Design review of an antibody Fv against a Pseudomonas PAS domain-containing protein

The target is a PAS domain-containing protein from Pseudomonas, and the sequence used may be just one of its domains. The site is largely loop, flanked by helix and strand residues.

Target sequence: MSTALQLLQQIDAAYQRLHGKGIGADVFDGEESGRLDWLHEQAPFALLAHDASADPRFIYVNAAARQAFGYGEEEFIGLPSRLSADADAQADRDAILASVRERGFAQGYAGTRIRKDGSHFRIERGELWQLDEPKGQAALVWAAA

Starting Fv: VH: EVQLVQSGAEVKKPGASVKVSCKASGYTFTSYYMYWVRQAPGQGLEWIGEIDPSSGSTNFNEKFKSRATLTVDTSTSTAYLELSSLRSEDTAVYYCARPRGSSYWGQGTLVTVSS VL: DIQMTQSPSSLSASVGDRVTITCKASQNIFNMVAWFQQKPGKAPKGLIYSASNLYSGVPSRFSGSGSGTDFTLTISSLQPEDFATYYCQQKFNYPYTFGQGTKVEIK

Structure prediction before any mutation:
Amino acid sequence: MSTALQLLQQIDAAYQRLHGKGIGADVFDGEESGRLDWLHEQAPFALLAHDASADPRFIYVNAAARQAFGYGEEEFIGLPSRLSADADAQADRDAILASVRERGFAQGYAGTRIRKDGSHFRIERGELWQLDEPKGQAALVWAAA
Amino acid sequence: EVQLVQSGAEVKKPGASVKVSCKASGYTFTSYYMYWVRQAPGQGLEWIGEIDPSSGSTNFNEKFKSRATLTVDTSTSTAYLELSSLRSEDTAVYYCARPRGSSYWGQGTLVTVSS
Amino acid sequence: DIQMTQSPSSLSASVGDRVTITCKASQNIFNMVAWFQQKPGKAPKGLIYSASNLYSGVPSRFSGSGSGTDFTLTISSLQPEDFATYYCQQKFNYPYTFGQGTKVEIK
């Protein structure tokens, strides 16, 4: 199992502890043994996580996140997560991240994000949750269709 | 073996209510969503809604939301669809379905609404 | 609501033919489409999920493709047991709507 899939397993386990079901349970129709691979390669929603350092950096991204934000995997991992939003969106982003640190989970999040090329896009139906191992936060967001 | 066994056919008058049951076996009932779908005679499939048996949480097609109720009884592994204020247009075969893996469907329950 | 439009409404084909059915979504649904087969008097049976993945036990002559708004179900060599009505369904957003169906008749 790759480092990315090992991290995804931990991200999913944190989600299961909060919700009683794994990520994508309402929309994934394959066998359970294929669900993590589907989340990583095929899920239509962006799935991301960043660490708990002073300037949090991305530690996990799925294929939809790479497509939506326009980064390749090697350049996305280690990127400061604050760079995914411009100055106008930072206050909203900081508020939701702080709320997640205190409450453990947020849902229904929407906001504006910035791609590698500087263009803007909307995210919707966002879910965010705390990670204990590794420490950090995960997000599930839908790029506006 | 996963099985979804539905209650028998019903004949109702306009304005009445109907409650269709769907008994599940062969899997952990609370681990999977349950869908409800209907099919009017000679027509296509129409999604009614879904329920998460572990929490009782539901999502509905807005067309049915005011008249449809989805419930579960986890002690008997049974899902229920109740549809009220029936009209002749509600005449259909009603299916429960569990997605995931091999996509399992009940045998269908014909509900006929006539005066 | 997201509309799913199937083409054709019906078709006739011979055993051994390659059959193609299309489904068009009214908006981008990424890969969130499933395909179902229904024979007269029977419940639907799942064939394809997430545009291109076979459900367990589905014969390999069935395949799915597409993304965005345009999706295709293909039967590579039609068999006598494949005459049925086929439906697409989107699972991108509530309500999870179906296409109107495509009836495949064996000539």

All structures and binding effects here come from computation, and none has been measured. Numbering is sequential along each chain; binder residues carry VH or VL, and unprefixed residues belong to the target.

In the starting model, both chains meet the target loop from D26 to G30. VH also reaches K21 and E32, while VL extends to W38, Q42, P44, R125 and W142. Each step is compared with the template, the best design up to that point.

The first step substitutes R to I at position 100 of VH, in CDR-H3, and is expected to reduce affinity sharply. The arginine forms a salt bridge with E32, hydrogen-bonds to the F28 backbone and packs against F28 and D29, although it sits near the positive R35. The variant cannot be placed reliably, plausibly because isoleucine can supply neither polar interaction.

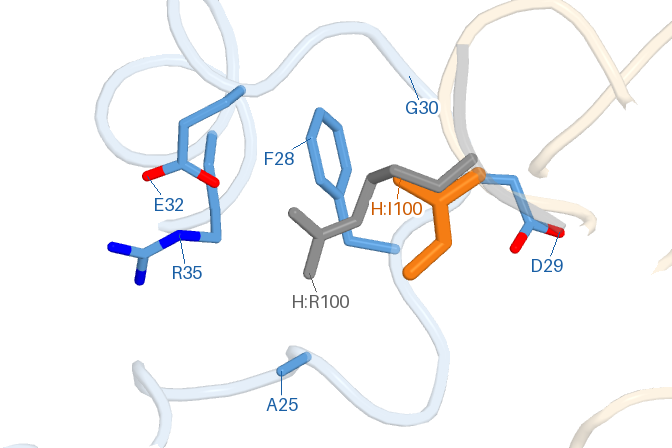
R to I at VH position 100 near F28, D29, E32 and R35, with the old side chain gray, the new one orange and target residues blue. These views use one predicted model apiece and draw its polar contacts as dashes; the text goes by what most predictions agree on, which may be fewer bonds.

Next, Y to K at position 33 and R to Y at position 100, both in VH, bring a large expected drop in affinity. VH Y33, in CDR-H1, lies against K21 and D26. A lysine there may be repelled by K21, and tyrosine at VH 100 has no charge to offer E32. With the binding mode uncertain, the two effects cannot be separated.

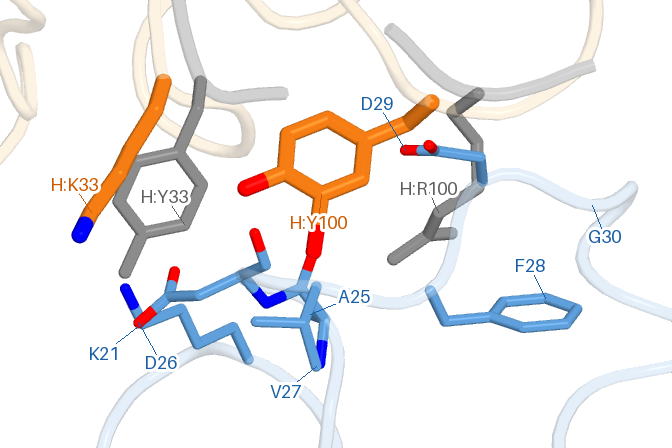
Y to K at VH position 33 and R to Y at VH position 100, with K21, D26, F28 and D29.

In CDR-L3, K to Q at position 91 with F to L at position 92 is expected to reduce affinity greatly. VL K91 makes a salt bridge with D29, while VL F92 packs on W142 and hydrogen-bonds through its backbone to R125. No dependable complex emerges. Losing the charge, the aromatic ring or both could be responsible.

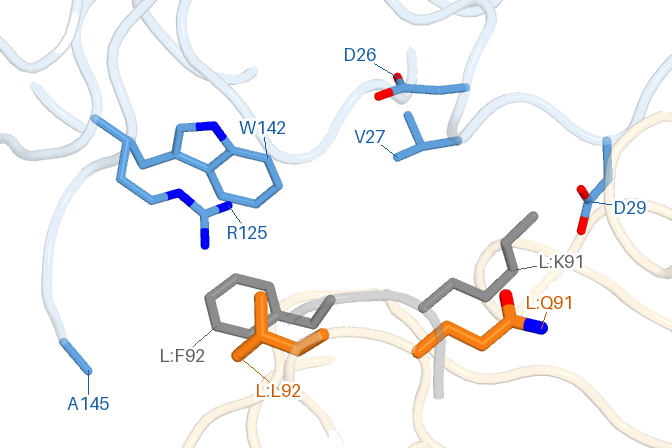
K to Q at VL position 91 and F to L at VL position 92, with D29, R125 and W142.

Substituting N to Q at position 28 of VL leaves expected affinity about the same. The asparagine, in CDR-L1, only grazes A145, and the longer glutamine packs against it. That peripheral contact apparently adds little, and the substitution is not kept.

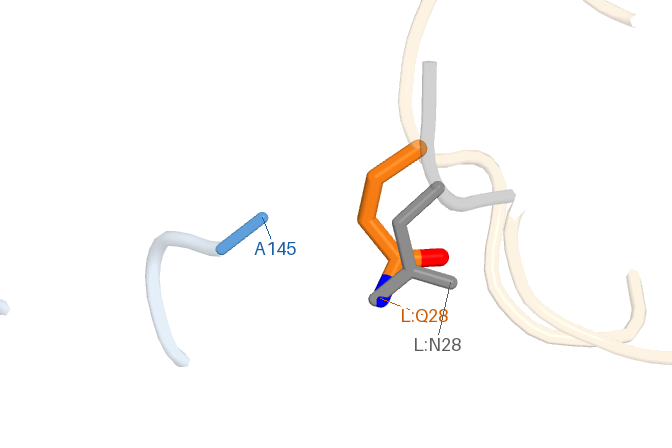
N to Q at VL position 28, beside A145.

Affinity is expected to fall steeply with S to D at position 103 of VH and F to L at position 30 of VL. VH S103 has no lasting target contact, whereas VL F30 rests on P44. The variant's placement is unresolved. Aromatic rings pair well with proline, so leucine may be a poor replacement, but the added negative charge in CDR-H3 could also matter.

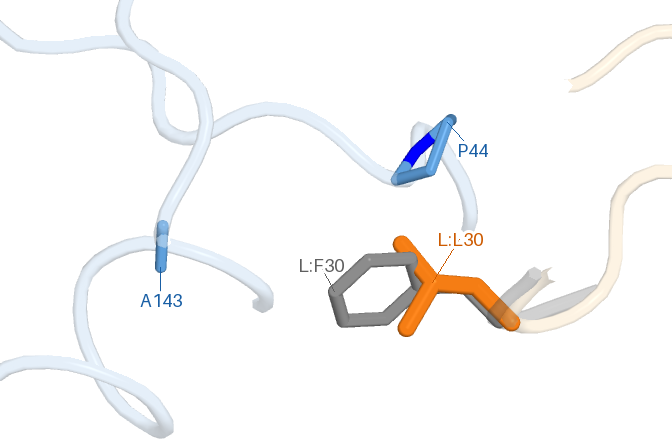
F to L at VL position 30, with P44 and A143.

With N to D at position 93 of VL, no appreciable change in affinity is expected. The asparagine, in CDR-L3, brushes R125, and the aspartate makes no steady contact despite its opposite charge. The template stays as it is.

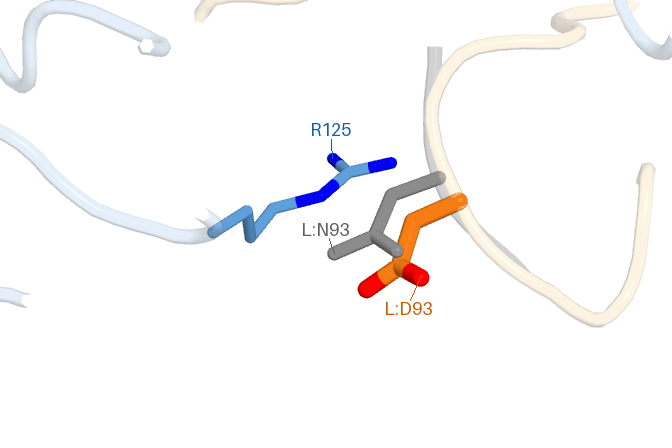
N to D at VL position 93, near R125.

Combining Y to H at position 33 of VH with N to S at position 31 of VL is expected to cost a great deal of affinity. Histidine offers less surface for K21 and D26, and serine may be too short to keep the hydrogen bond from VL N31 to the Q42 backbone. Both explanations are tentative, since no trustworthy binding mode is found.

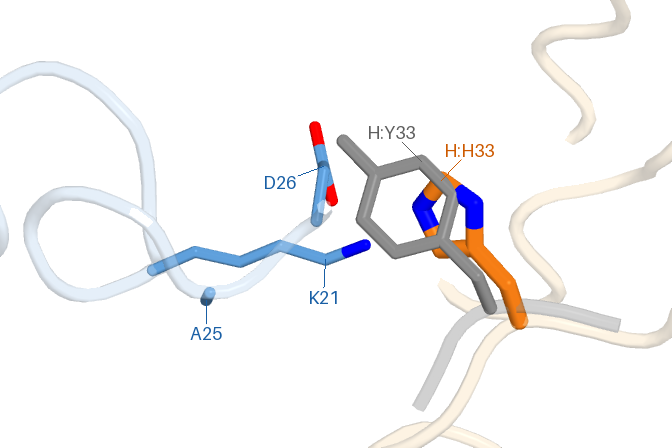
Y to H at VH position 33, with K21, A25 and D26.

In CDR-L2, S to E at position 50 with S to N at position 56 is expected to reduce affinity heavily. VL S50 hydrogen-bonds to W38 and packs against it, while VL S56 just skims E31. The model settles on no clear complex. Glutamate might crowd W38 or face repulsion from the acidic loop, though it is not tested alone.

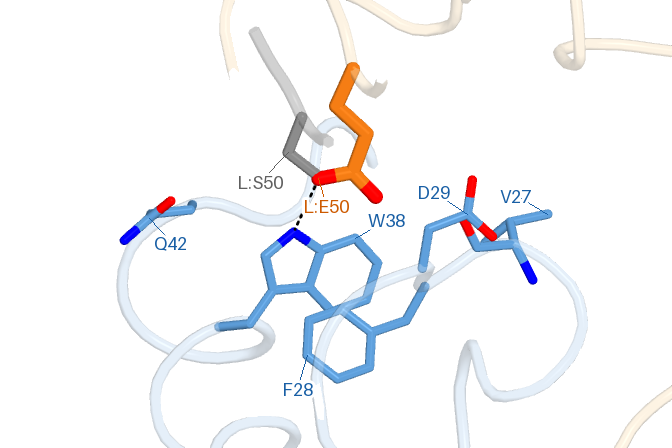
S to E at VL position 50, with F28, D29, W38 and Q42.

The next step pairs S to A at position 52 with N to R at position 93, both in VL, and is expected to enhance affinity. Neither residue at VL 52, in CDR-L2, holds a target contact. VL R93 forms a salt bridge with E124 that the asparagine lacked, although it also approaches the like-charged R125. This bridge is the likelier source of the gain, but the arginine is not tested by itself. Both substitutions enter the template.

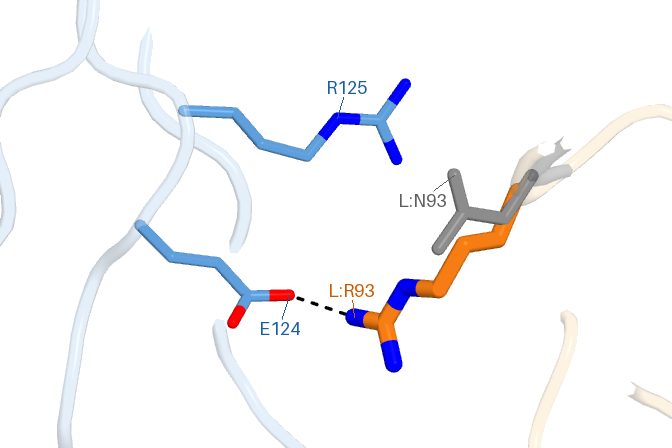
N to R at VL position 93, with E124 and R125.

A large reduction in affinity is expected from S to R at position 50 and S to E at position 56 of VL. The first removes the serine that bonds to W38, the second puts an acid near E31, and the variant's position on the target is uncertain. Long residues of either charge at VL 50 now accompany a loss, which suggests limited room, but VL 56 changes in both cases.

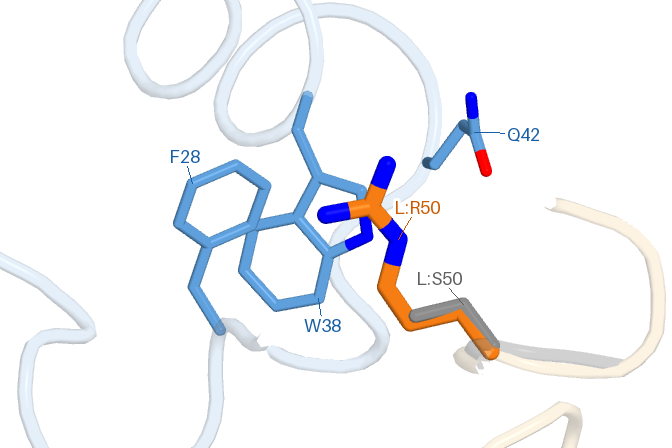
S to R at VL position 50, laid onto the earlier design's pose, with F28, W38 and Q42.

Expected affinity holds roughly steady after Y to L at position 55 of VL. The tyrosine, in CDR-L2, packs on D29, which leucine hardly reaches. Elsewhere, VH Y35 gains a hydrogen bond to the D26 backbone and VL M32 packs on W38, while VH R100 loses its bond to F28 and VH E50 comes near the like-charged D26. These shifts may cancel, and the ring seems dispensable. The leucine is not carried forward.

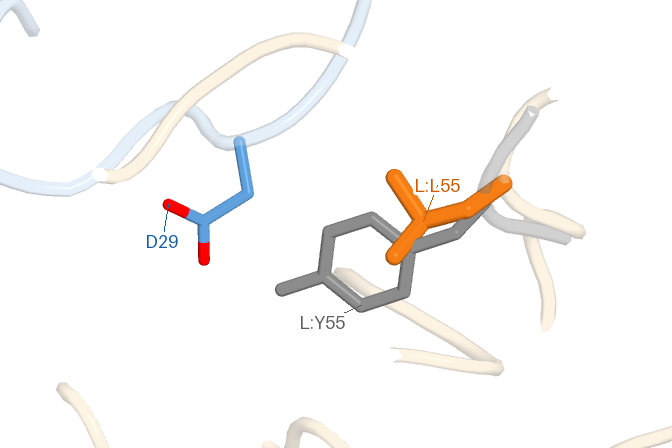
Y to L at VL position 55, beside D29.

On the current template, R to I at position 100 of VH is expected to reduce affinity, though less severely than on the starting design. Isoleucine packs against A25 and D29, but the E32 salt bridge and the F28 hydrogen bond are gone. New packing of VL S56 on E31 and VL F92 on A145 apparently does not compensate.

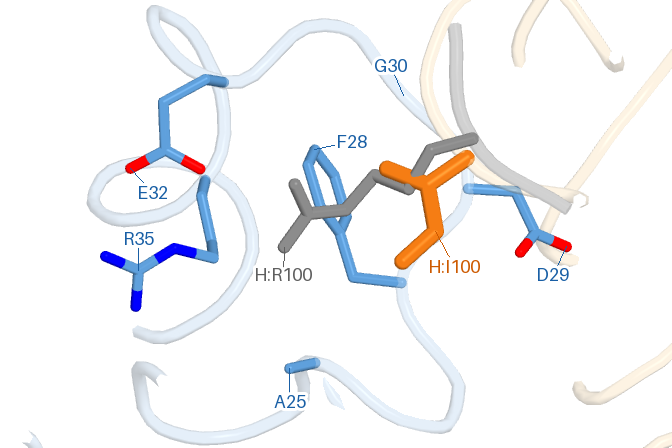
R to I at VH position 100, with A25, F28, D29 and E32.

Substituting G to K at position 101 of VH is expected to reduce affinity drastically. This CDR-H3 glycine makes backbone-to-backbone hydrogen bonds with D29 and G30. The variant has no well-defined placement, perhaps because such a close approach leaves no space for a side chain, even one whose charge suits the acidic loop.

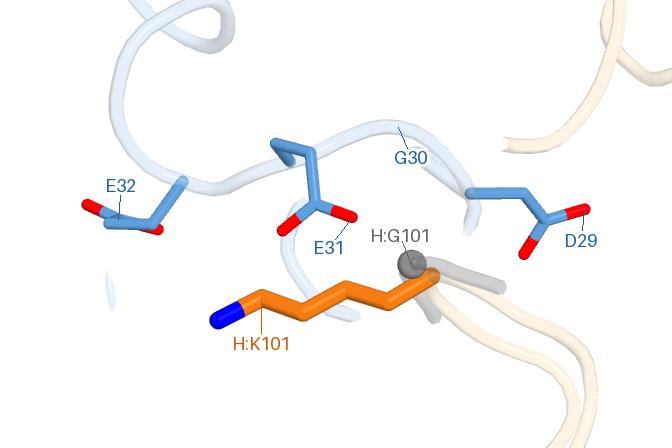
G to K at VH position 101, with D29, G30, E31 and E32.

Together, S to Y at position 31 of VH and Y to S at position 96 of VL lower expected affinity by a wide margin. VH S31 has only a glancing contact with K21, as does VL Y96 with D26 and V27. No reliable complex is obtained, and these faint contacts do not explain the loss.

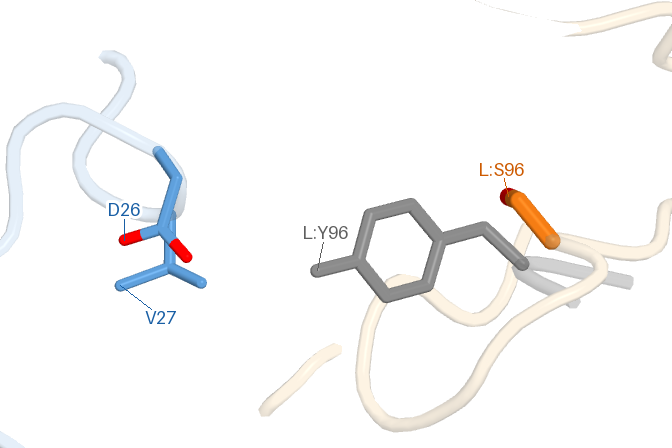
Y to S at VL position 96, with D26 and V27.

Changing Y to K at position 55 of VL is expected to enhance affinity. Lysine replaces the tyrosine's packing on D29 with a hydrogen bond to that residue's backbone. Since leucine makes little difference here, the gain probably reflects this bond and a positive charge beside the acidic loop, although no salt bridge is seen. The lysine joins the template.

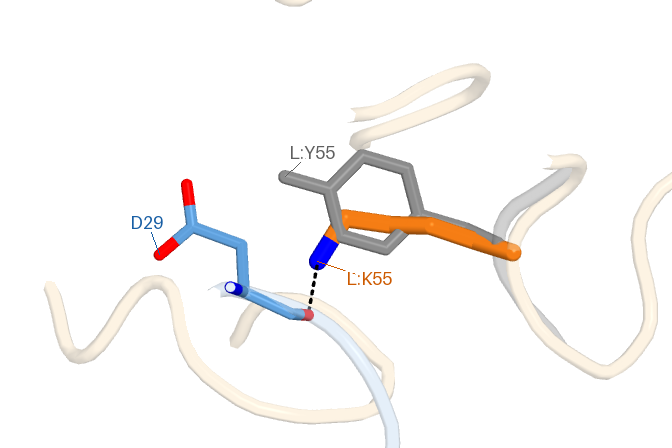
Y to K at VL position 55, beside D29.

The best design overall carries three VL substitutions: S to A at position 52, Y to K at position 55 and N to R at position 93. Its expected affinity is far above that of the starting Fv, and its interface is modelled with moderate confidence.

Final Fv: VH: EVQLVQSGAEVKKPGASVKVSCKASGYTFTSYYMYWVRQAPGQGLEWIGEIDPSSGSTNFNEKFKSRATLTVDTSTSTAYLELSSLRSEDTAVYYCARPRGSSYWGQGTLVTVSS VL: DIQMTQSPSSLSASVGDRVTITCKASQNIFNMVAWFQQKPGKAPKGLIYSAANLKSGVPSRFSGSGSGTDFTLTISSLQPEDFATYYCQQKFRYPYTFGQGTKVEIK

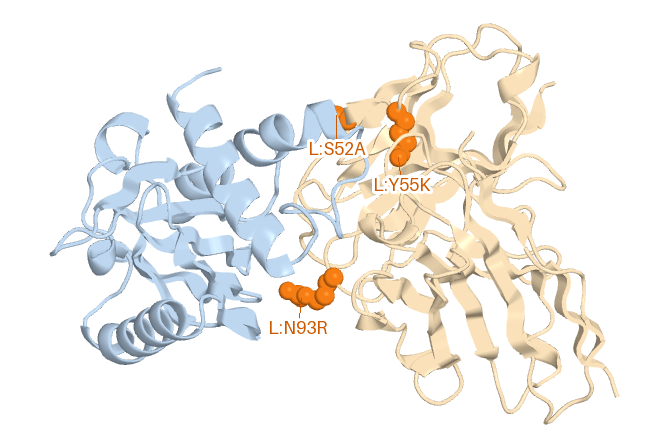
The whole final complex, with the target pale blue, the binder pale orange and side chains that differ from the start as orange spheres.

For this target, the predictions favor long, positive side chains facing its acidic residues: VH R100 at E32, VL K91 and VL K55 at D29, and probably VL R93 at E124. They also favor glycine at VH 101, where the two backbones meet. The evidence from single substitutions is clearest for VH 100, VH 101 and VL 55.

Paired substitutions more tentatively support keeping aromatic rings at VH 33 against K21 and D26, at VL 30 against P44 and at VL 92 against W142, along with the small VL S50 at W38 and VL N31 at Q42. The salt bridge from VH D52 to K21 and the contacts of VL M32, VL Y49 and VL N53 persist but are untested. The changes to avoid are removing the positive charge at VH 100, adding bulk at VH 101 and, less certainly, placing long charged residues at VL 50.